# Acid, Grease and Arginine: Reading a Binder Interface on a YceI-like Domain

The target is a bacterial lipid/polyisoprenoid-binding YceI-like domain-containing protein. The site used here lies mostly on its strands and poses a mixed chemical problem. Several arginines stand around it, offering positive charge, while isoleucine, leucine and phenylalanine side chains form greasy patches between them. Serines, glutamines and a few acids fill the gaps. A binder must answer charge with charge and grease with grease, each in the right place.

The binder is a 69-residue miniprotein with one helix and a small set of strands. No assay stands behind this account: the structures are computed, and so is every effect on binding. Each swap below is made on the current lead, the best design so far.

Target sequence: MKKCLLIVLILLCSMVYAQENYKGKISLVFNKKKIELPFNIVSLRKENNIIINARAELNKENIHQLINIQLSLKDLSTNERSIDVSKSFLFEMRNRMSKQQYGNILLLSLDRNTNKSNIRYSEKGYRWKIASFNLSMGLTEISFVENRLIIKGKFNIEAWSEESKEPFKPVVEIKNGKFEIII

Starting binder sequence: VNLSEPMFDALEAYYEEGTPKSGKMQVRDDDFELVDATVTATVVDNVLRVEARIDGSDEVFVEEERLPD

Predicted starting complex, target first:
Amino acid sequence: MKKCLLIVLILLCSMVYAQENYKGKISLVFNKKKIELPFNIVSLRKENNIIINARAELNKENIHQLINIQLSLKDLSTNERSIDVSKSFLFEMRNRMSKQQYGNILLLSLDRNTNKSNIRYSEKGYRWKIASFNLSMGLTEISFVENRLIIKGKFNIEAWSEESKEPFKPVVEIKNGKFEIII
Amino acid sequence: VNLSEPMFDALEAYYEEGTPKSGKMQVRDDDFELVDATVTATVVDNVLRVEARIDGSDEVFVEEERLPD
């Protein structure tokens, strides 16, 4: 037996193992800057509702980027072409690009139980007072593939502040928000 | 239990006042419901640590965030 055969087998096993660990990703354009991160941790919990959590985190040298998503769904049985927006949605983003600066912190929640929504935004340590915001969010896919649950969605977020010197321009702009969660 | 809200409160207080916020707060439980919790936020070695204990439970949940130098 040649050592080359063993090396090939090890590489093939590593490729299969790596594929099994993929949990999906999230991408968006935050104030004209593209962010794309793989999810590190995903989970599903089923009680009265189905709660899905997904966390994407990059932490290197001077950079920390973190995105958390929580979805509350009534159930998983929906039409392929039309999926009602979940009963609740939480989106958190932390983005720090320097060890010497405070990062940006965005937290948005839509709570079906209280029929309320909230957005909080701090830009490099400055807390913006948000006057209004607009959230567009929808699920585009819920499917089961090879014993794994795949959930895809799209979202956009815009928020305005009375403190802004340019009141027509949002202080928060998230465009082309897309996520794929594989559990 | 989701710690996003108490983490935001602690980070915001740290940015504005130099100390993280601790105390009674509401957190999201595993059913996406707001419940009362006791939150402890501390800073050690440039790491903000938020601990939350749901009132009436002995479970503790932890989230951490690295802070600027």
């Amino acid at each position: 037996m040649k050592k080359c055969l063993l090396i090939v087998l090890i590489l093939l096993c590593s490729m299969v193992y790596a594929q099994e660990n993929y949990k999906g990703k999230i991408s968006l354009v935050f104030n004209k800057k593209k962010i794309e991160l793989p999810f590190n941790i995903v989970s599903l919990r089923k009680e009265n509702n189905i709660i899905i959590n997904a966390r994407a985190e990059l932490n290197k040298e001077n950079i920390h980027q973190l995105i958390n998503i929580q979805l509350s769904l009534k159930d998983l049985s929906t039409n392929e072409r039309s999926i009602d927006v979940s009963k609740s949605f939480l989106f958190e983003m932390r983005n720090r690009m320097s060890k010497q600066q405070y990062g940006n912190i965005l937290l948005l929640s839509l709570d079906r139980n209280t029929n309320k929504s909230n957005i909080r935004y701090s830009e490099k340590g400055y807390r913006w007072k948000i006057a209004s915001f607009n959230l567009s969010m929808g699920l585009t896919e819920i499917s089961f593939v090879e014993n794994r649950l795949i959930i895809k969605g799209k979202f956009n977020i815009e928020a305005w502040s009375e403190e802004s010197k340019e009141p027509f321009k949002p202080v928060v702009e998230i465009k082309n928000g897309k996520f794929e969660i594989i559990i | 239990v989701n710690l996003s809200e108490p983490m935001f409160d602690a980070l915001e207080a740290y940015y504005e006042e130099g100390t993280p916020k601790s105390g009674k707060m509401q957190v999201r439980d595993d059913d996406f419901e707001l419940v009362d919790a006791t939150v402890t936020a501390t800073v050690v070695d440039n790491v903000l640590r938020v601990e939350a204990r749901i009132d009436g439970s002995d479970e503790v949940f932890v989230e951490e965030e690295r802070l600027p130098d």

In the starting model, the binder's helix lies near the target's R120 and R127 and its greasy I105 and L107. The binder's F32 sits on a strand against another patch, while its E63 and E65 face the target's R55 and R94.

## E12R

Swapping the binder's E12 for arginine ranks far worse, so the starting design remains the current lead. E12 sits on the helix, where it forms salt bridges with the target's R120 and R127 and packs against R127. With R12, the model finds no placement it trusts. A likely reason is repulsion: a positive side chain now faces two positive ones.

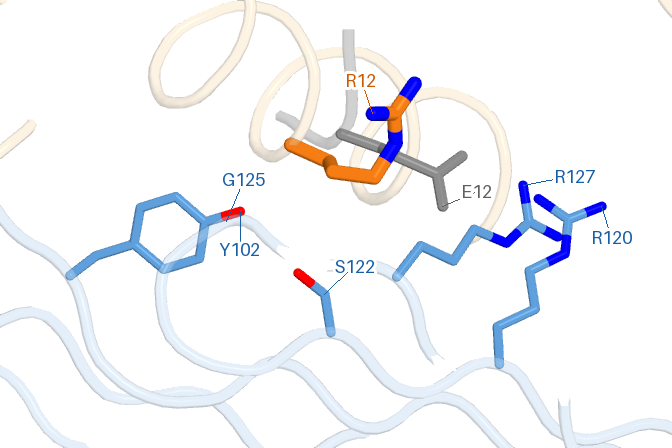
Close-up of E12R, with the old side chain in gray, the new one in orange and the target's Y102, R120, S122, G125 and R127 in blue. Here and below, any dashes link polar atoms that lie close in one sampled model; the discussion ignores those that don't recur across predictions.

## L11P

Next door on the helix, L11 becomes proline, and predicted affinity is far lower. The lead is unchanged. L11 packs on the target's I105, a simple greasy contact. The variant has no reliable predicted pose. Proline fits poorly within a helix, so the swap probably disturbs the binder's own fold as well as removing leucine's larger greasy surface.

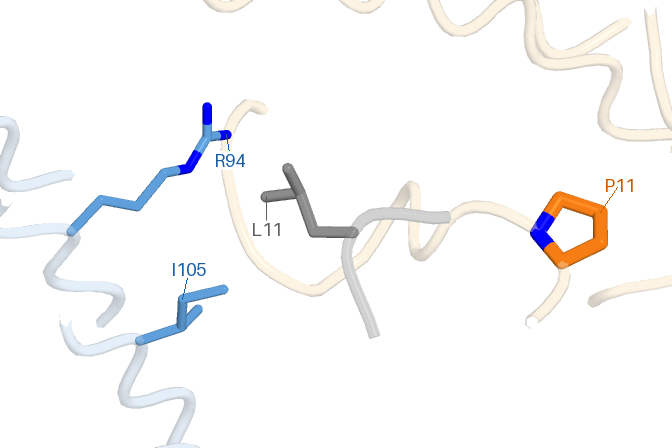
Close-up of L11P, the variant laid onto the earlier design's pose, with the target's R94 and I105.

## E12F

Position 12 returns, this time with phenylalanine. The design is far inferior by the score, and the starting design still leads. The original glutamate pairs with the target's R120 and R127; phenylalanine brings a large aromatic ring but no charge to do the same. The model cannot settle on a binding pose. Losing the negative charge beside two arginines is the plausible cause.

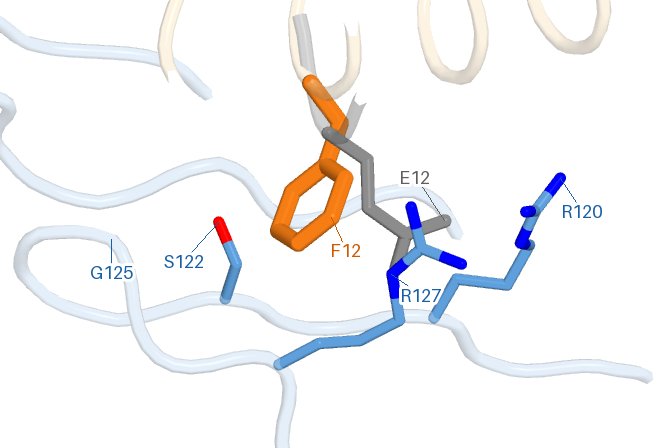
Close-up of E12F, with the target's R120, S122, G125 and R127.

## N2D

In the loop before the helix, N2 becomes aspartate. This small-looking swap ranks far worse, and the lead stays put. N2 makes only slight contact with the target's Q70 and L90. Asparagine and aspartate are nearly the same size, but the new side chain carries a negative charge. The predicted pose is no longer dependable, and the modest contacts lost do not explain so large a drop.

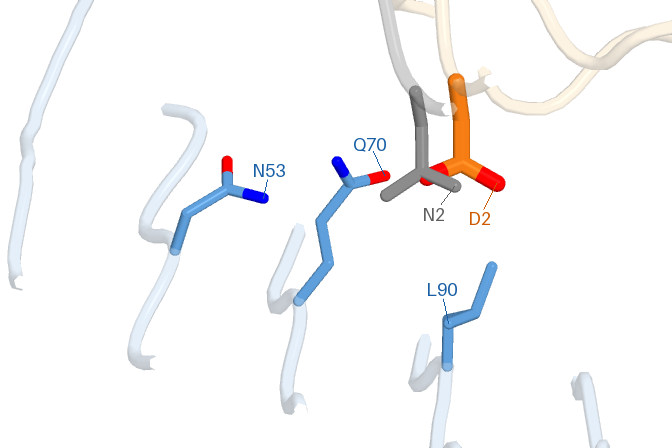
Close-up of N2D, with the target's N53, Q70 and L90.

## E5K

On the helix, E5 is swapped for lysine, which reverses its charge. Predicted affinity falls by a large margin, leaving the starting design in the lead. E5 packs on the target's L107 and forms a salt bridge with R120. Lysine could still offer a carbon chain to the leucine, but it would meet the arginine with like charge. That clash probably contributes to the absence of a trustworthy pose.

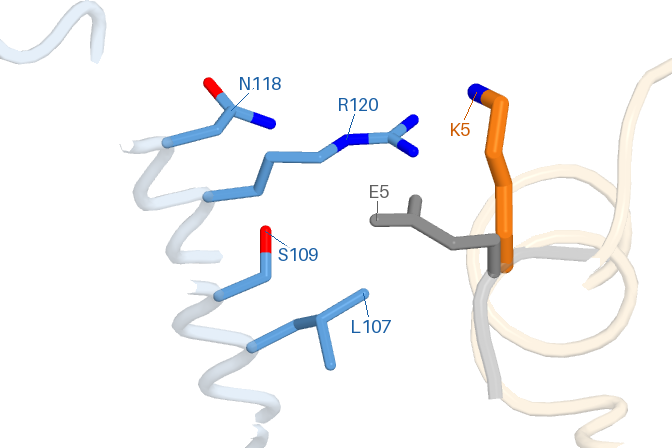
Close-up of E5K, the variant laid onto the earlier design's pose, with the target's L107, S109, N118 and R120.

## E12D

Here E12 becomes aspartate, keeping the negative charge on a shorter side chain. The design ranks better and becomes the current lead. D12 keeps the salt bridge with the target's R127, gives up the one with R120, and gains a hydrogen bond to S122. The shorter acid may simply suit this spot better, while the binder's D9 remains available to R120.

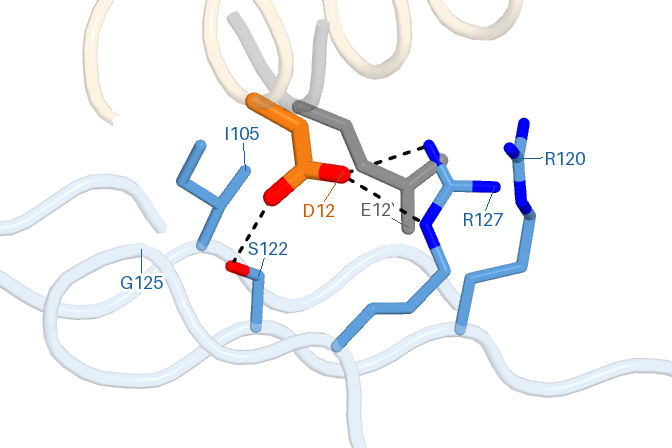
Close-up of E12D, with the target's I105, R120, S122, G125 and R127.

## D9E

One helical turn earlier, D9 becomes glutamate, the reverse change in length. By the score the two designs are about level, so D9 stays in the lead. Aspartate forms a salt bridge with the target's R120; the longer glutamate reaches both R120 and R127. The extra pairing brings no clear predicted gain, perhaps because D12 already serves R127.

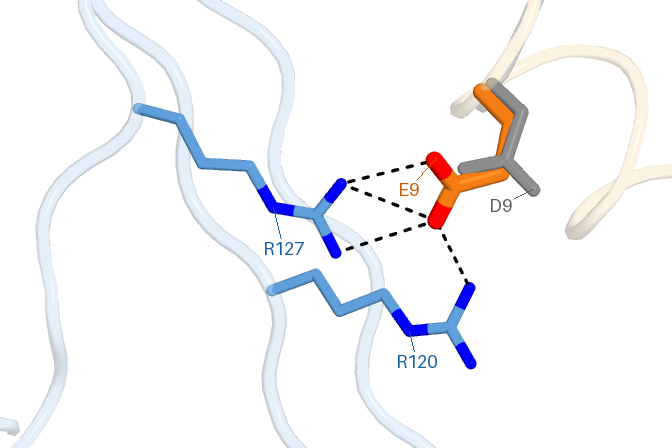
Close-up of D9E, with the target's R120 and R127.

## F32W

Attention moves to the strand, where F32 is swapped for tryptophan. The design is inferior by the score, and the lead does not change. In the lead, F32 packs on the target's S88, L90 and D111. W32 keeps those neighbors and adds S72 and F89, so it touches more of the target yet ranks lower. Its bulk may be hard to accommodate here, though the contacts alone do not show this.

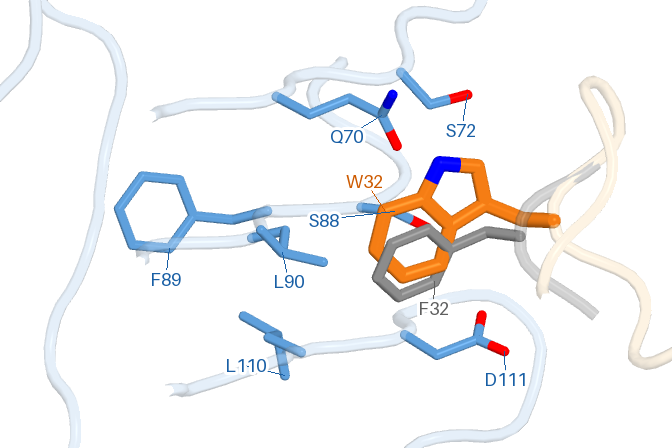
Close-up of F32W, with the target's Q70, S72, S88, F89, L90, L110 and D111.

## F32M

The same phenylalanine now becomes methionine. Predicted affinity is higher, and this design takes over as the current lead. M32 leaves the target's L90 and D111 and packs instead on I51, Q70, L71, S72, S88 and F89. Methionine is greasy, slim and flexible, which probably helps it settle among these side chains. Elsewhere, the binder's E65 gains a hydrogen bond to the target's H64, while E5 loses its salt bridge with R120.

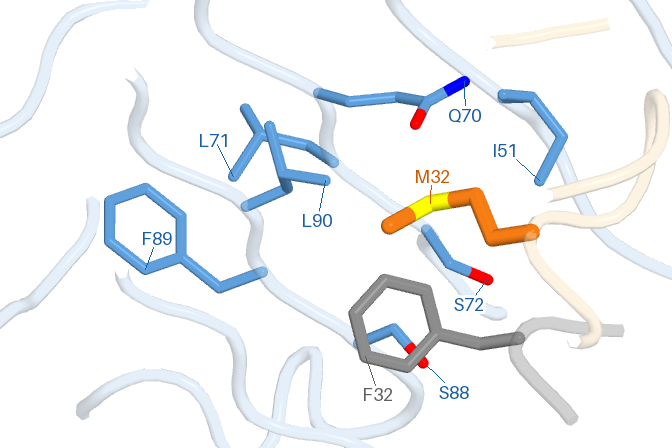
Close-up of F32M, with the target's I51, Q70, L71, S72, S88, F89 and L90.

## E63K

On the last strand, E63 becomes lysine, another charge reversal. The design ranks far worse, so the M32 design remains the lead. E63 forms salt bridges with the target's R55 and R94; K63 holds no lasting contact with the target. Repulsion from the arginines is the likely reason. The binder's E5 and R28 recover salt bridges with R120 and D111, but its N2, M7 and L11 lose their packing, and the balance is strongly unfavorable.

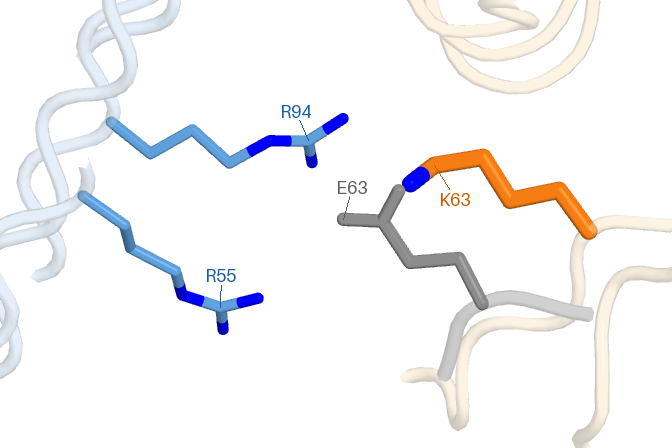
Close-up of E63K, with the target's R55 and R94.

## M32D

M32 is now replaced by aspartate, and predicted affinity is far lower. The lead keeps its methionine. That methionine packs against a mostly uncharged patch of the target: I51, Q70, L71, S72, S88 and F89. Aspartate is short and charged, so it can offer little to the greasy members of this group. The model no longer gives a pose worth trusting, which fits the loss of a greasy anchor.

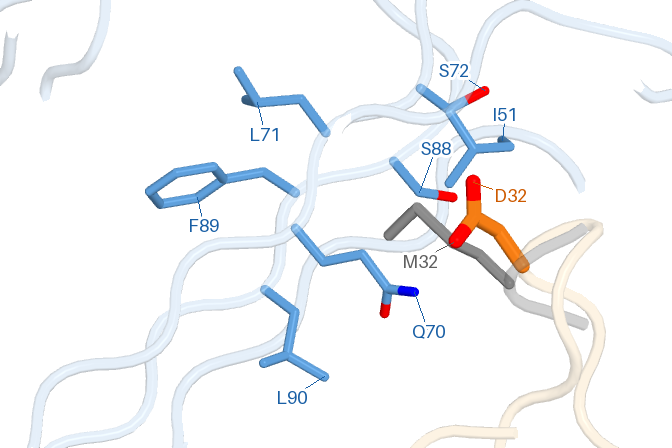
Close-up of M32D, the variant laid onto the earlier design's pose, with the target's I51, Q70, L71, S72, S88, F89 and L90.

## D30L

In the loop before that strand, D30 becomes leucine. The design is far inferior by the score and is not carried forward. D30 both packs on the target's R45 and forms a salt bridge with it. L30 still packs on R45, but the charge pairing is gone. This suggests that the negative charge, more than mere contact, matters here. A regained salt bridge between the binder's E5 and the target's R120 does not make up the difference.

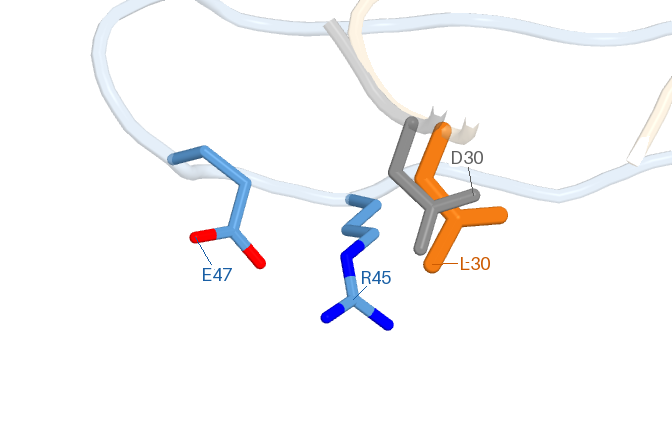
Close-up of D30L, with the target's R45 and E47.

## E63I

Position 63 is tried again, with isoleucine in place of glutamate. The result ranks far worse, and E63 stays in the lead. The two salt bridges to the target's R55 and R94 disappear, and I63 has only a faint contact with R94. An uncharged side chain cannot replace those pairings. The whole pose also shifts, and the binder's N2, M7 and L11 lose their packing, so the damage is not confined to one residue.

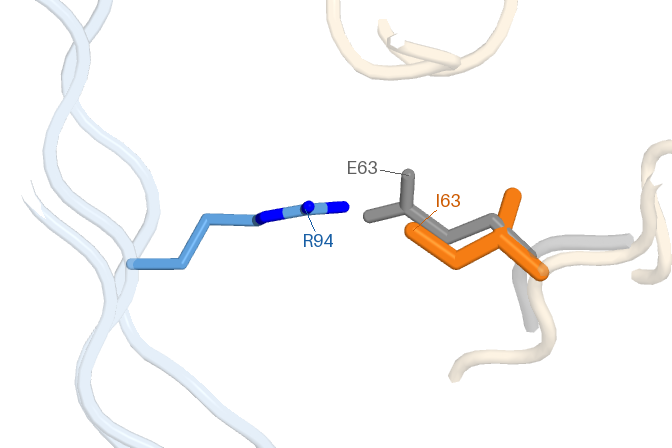
Close-up of E63I, the old binder laid onto the new pose, with the target's R94.

## D31A

Beside D30 in the loop, D31 becomes alanine. The design ranks worse, though not drastically so, and the lead stands. D31 packs on the target's E47, an acid beside an acid, so removing its charge might look helpful. Instead, the small A31 makes only light contact with N49, S72, S88 and D111. Lost side-chain packing may outweigh any relief from like charges.

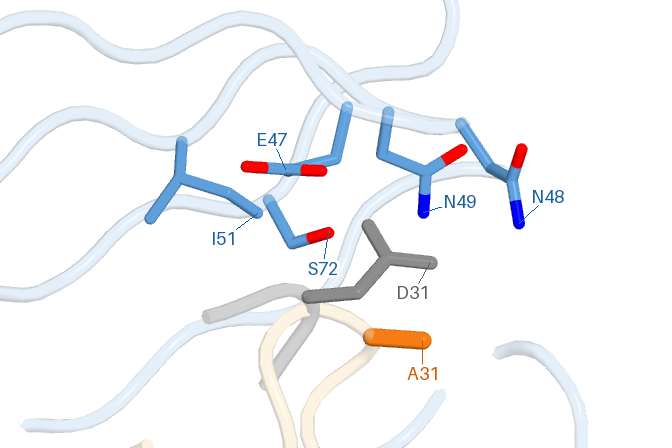
Close-up of D31A, with the target's E47, N48, N49, I51 and S72.

## L67V

Near the end of the chain, the loop residue L67 becomes valine, a slightly smaller greasy side chain. Predicted affinity is higher, and this design becomes the current lead. Neither side chain has a stable contact with the target, so any benefit must be indirect. Elsewhere, the binder's Y15 gains a hydrogen bond to the backbone of the target's G103 and E65 packs on R94, while M7 loses its packing there. The binder's R66 also comes near R96, a like charge. The contacts do not show how the swap causes these changes.

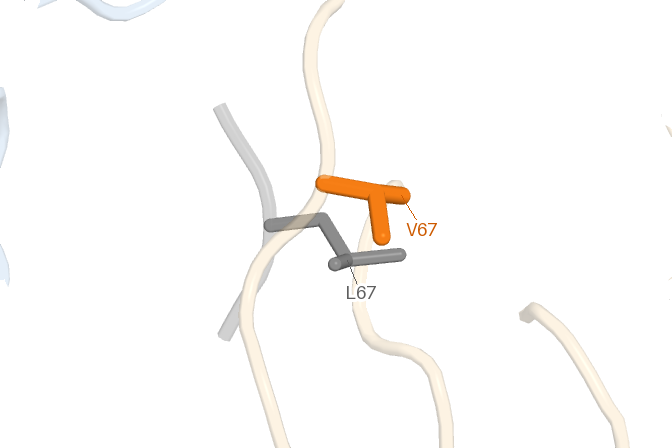
Close-up of L67V, where no target residue is close enough to be drawn.

## R28M

On the first strand, R28 is swapped for methionine. The design ranks far worse, and the V67 design remains the lead. R28 forms a hydrogen bond to the target's S109; M28 cannot, and packs on L90 instead. Some greasy contacts appear elsewhere, with the binder's F8 reaching S122 and Y15 reaching I105, but F8 loses R127. Losing a polar, positively charged side chain near S109 and D111 probably costs more than the new packing returns.

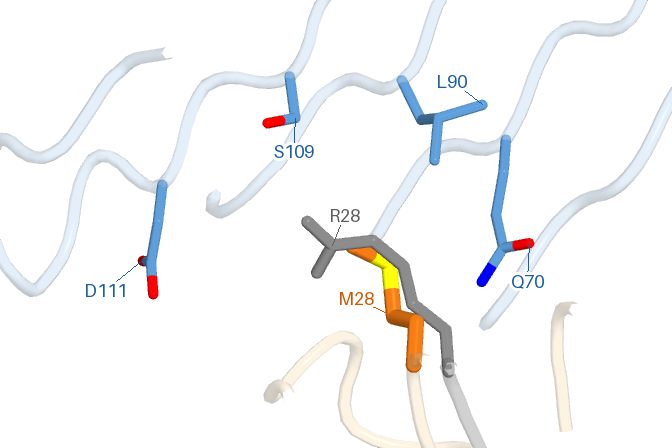
Close-up of R28M, with the target's Q70, L90, S109 and D111.

## The best design

The overall best is the L67V design, which combines E12D, F32M and L67V. It ranks far better than the starting design, and its predicted interface is confident.

Final binder sequence: VNLSEPMFDALDAYYEEGTPKSGKMQVRDDDMELVDATVTATVVDNVLRVEARIDGSDEVFVEEERVPD

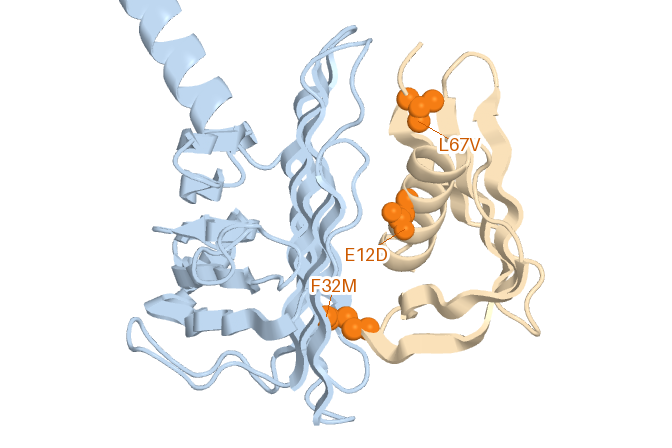
The whole final complex, with the target in pale blue, the binder in pale orange and the side chains that differ from the start as orange spheres.

## What this target wants from a binder

The predictions favor acids opposite the target's arginines. Position 12 wants a negative charge near R127, with aspartate preferred to glutamate; arginine and phenylalanine both fare badly. Position 63 wants glutamate facing R55 and R94, since neither lysine nor isoleucine is tolerated. Position 30 favors aspartate beside R45, and position 5 favors glutamate over lysine. At position 9, either acid serves.

Between the charges, the site wants grease of the right shape. Position 32 favors methionine over phenylalanine, phenylalanine over tryptophan, and rejects aspartate. L11 suits the patch at I105, and proline should be kept out of that helix.

Positive charge has its own place: R28 is preferred to methionine near S109 and D111. Some preferences remain less clear. N2 is favored over aspartate and D31 over alanine, while V67 appears to help without touching the target. The final model also leaves the binder's E33 near D111 and its R66 near R96, like charges that no swap here has tested.

The broad lesson is to match charge first, then fit the greasy side chains, and not to assume that more contacts mean a higher predicted affinity.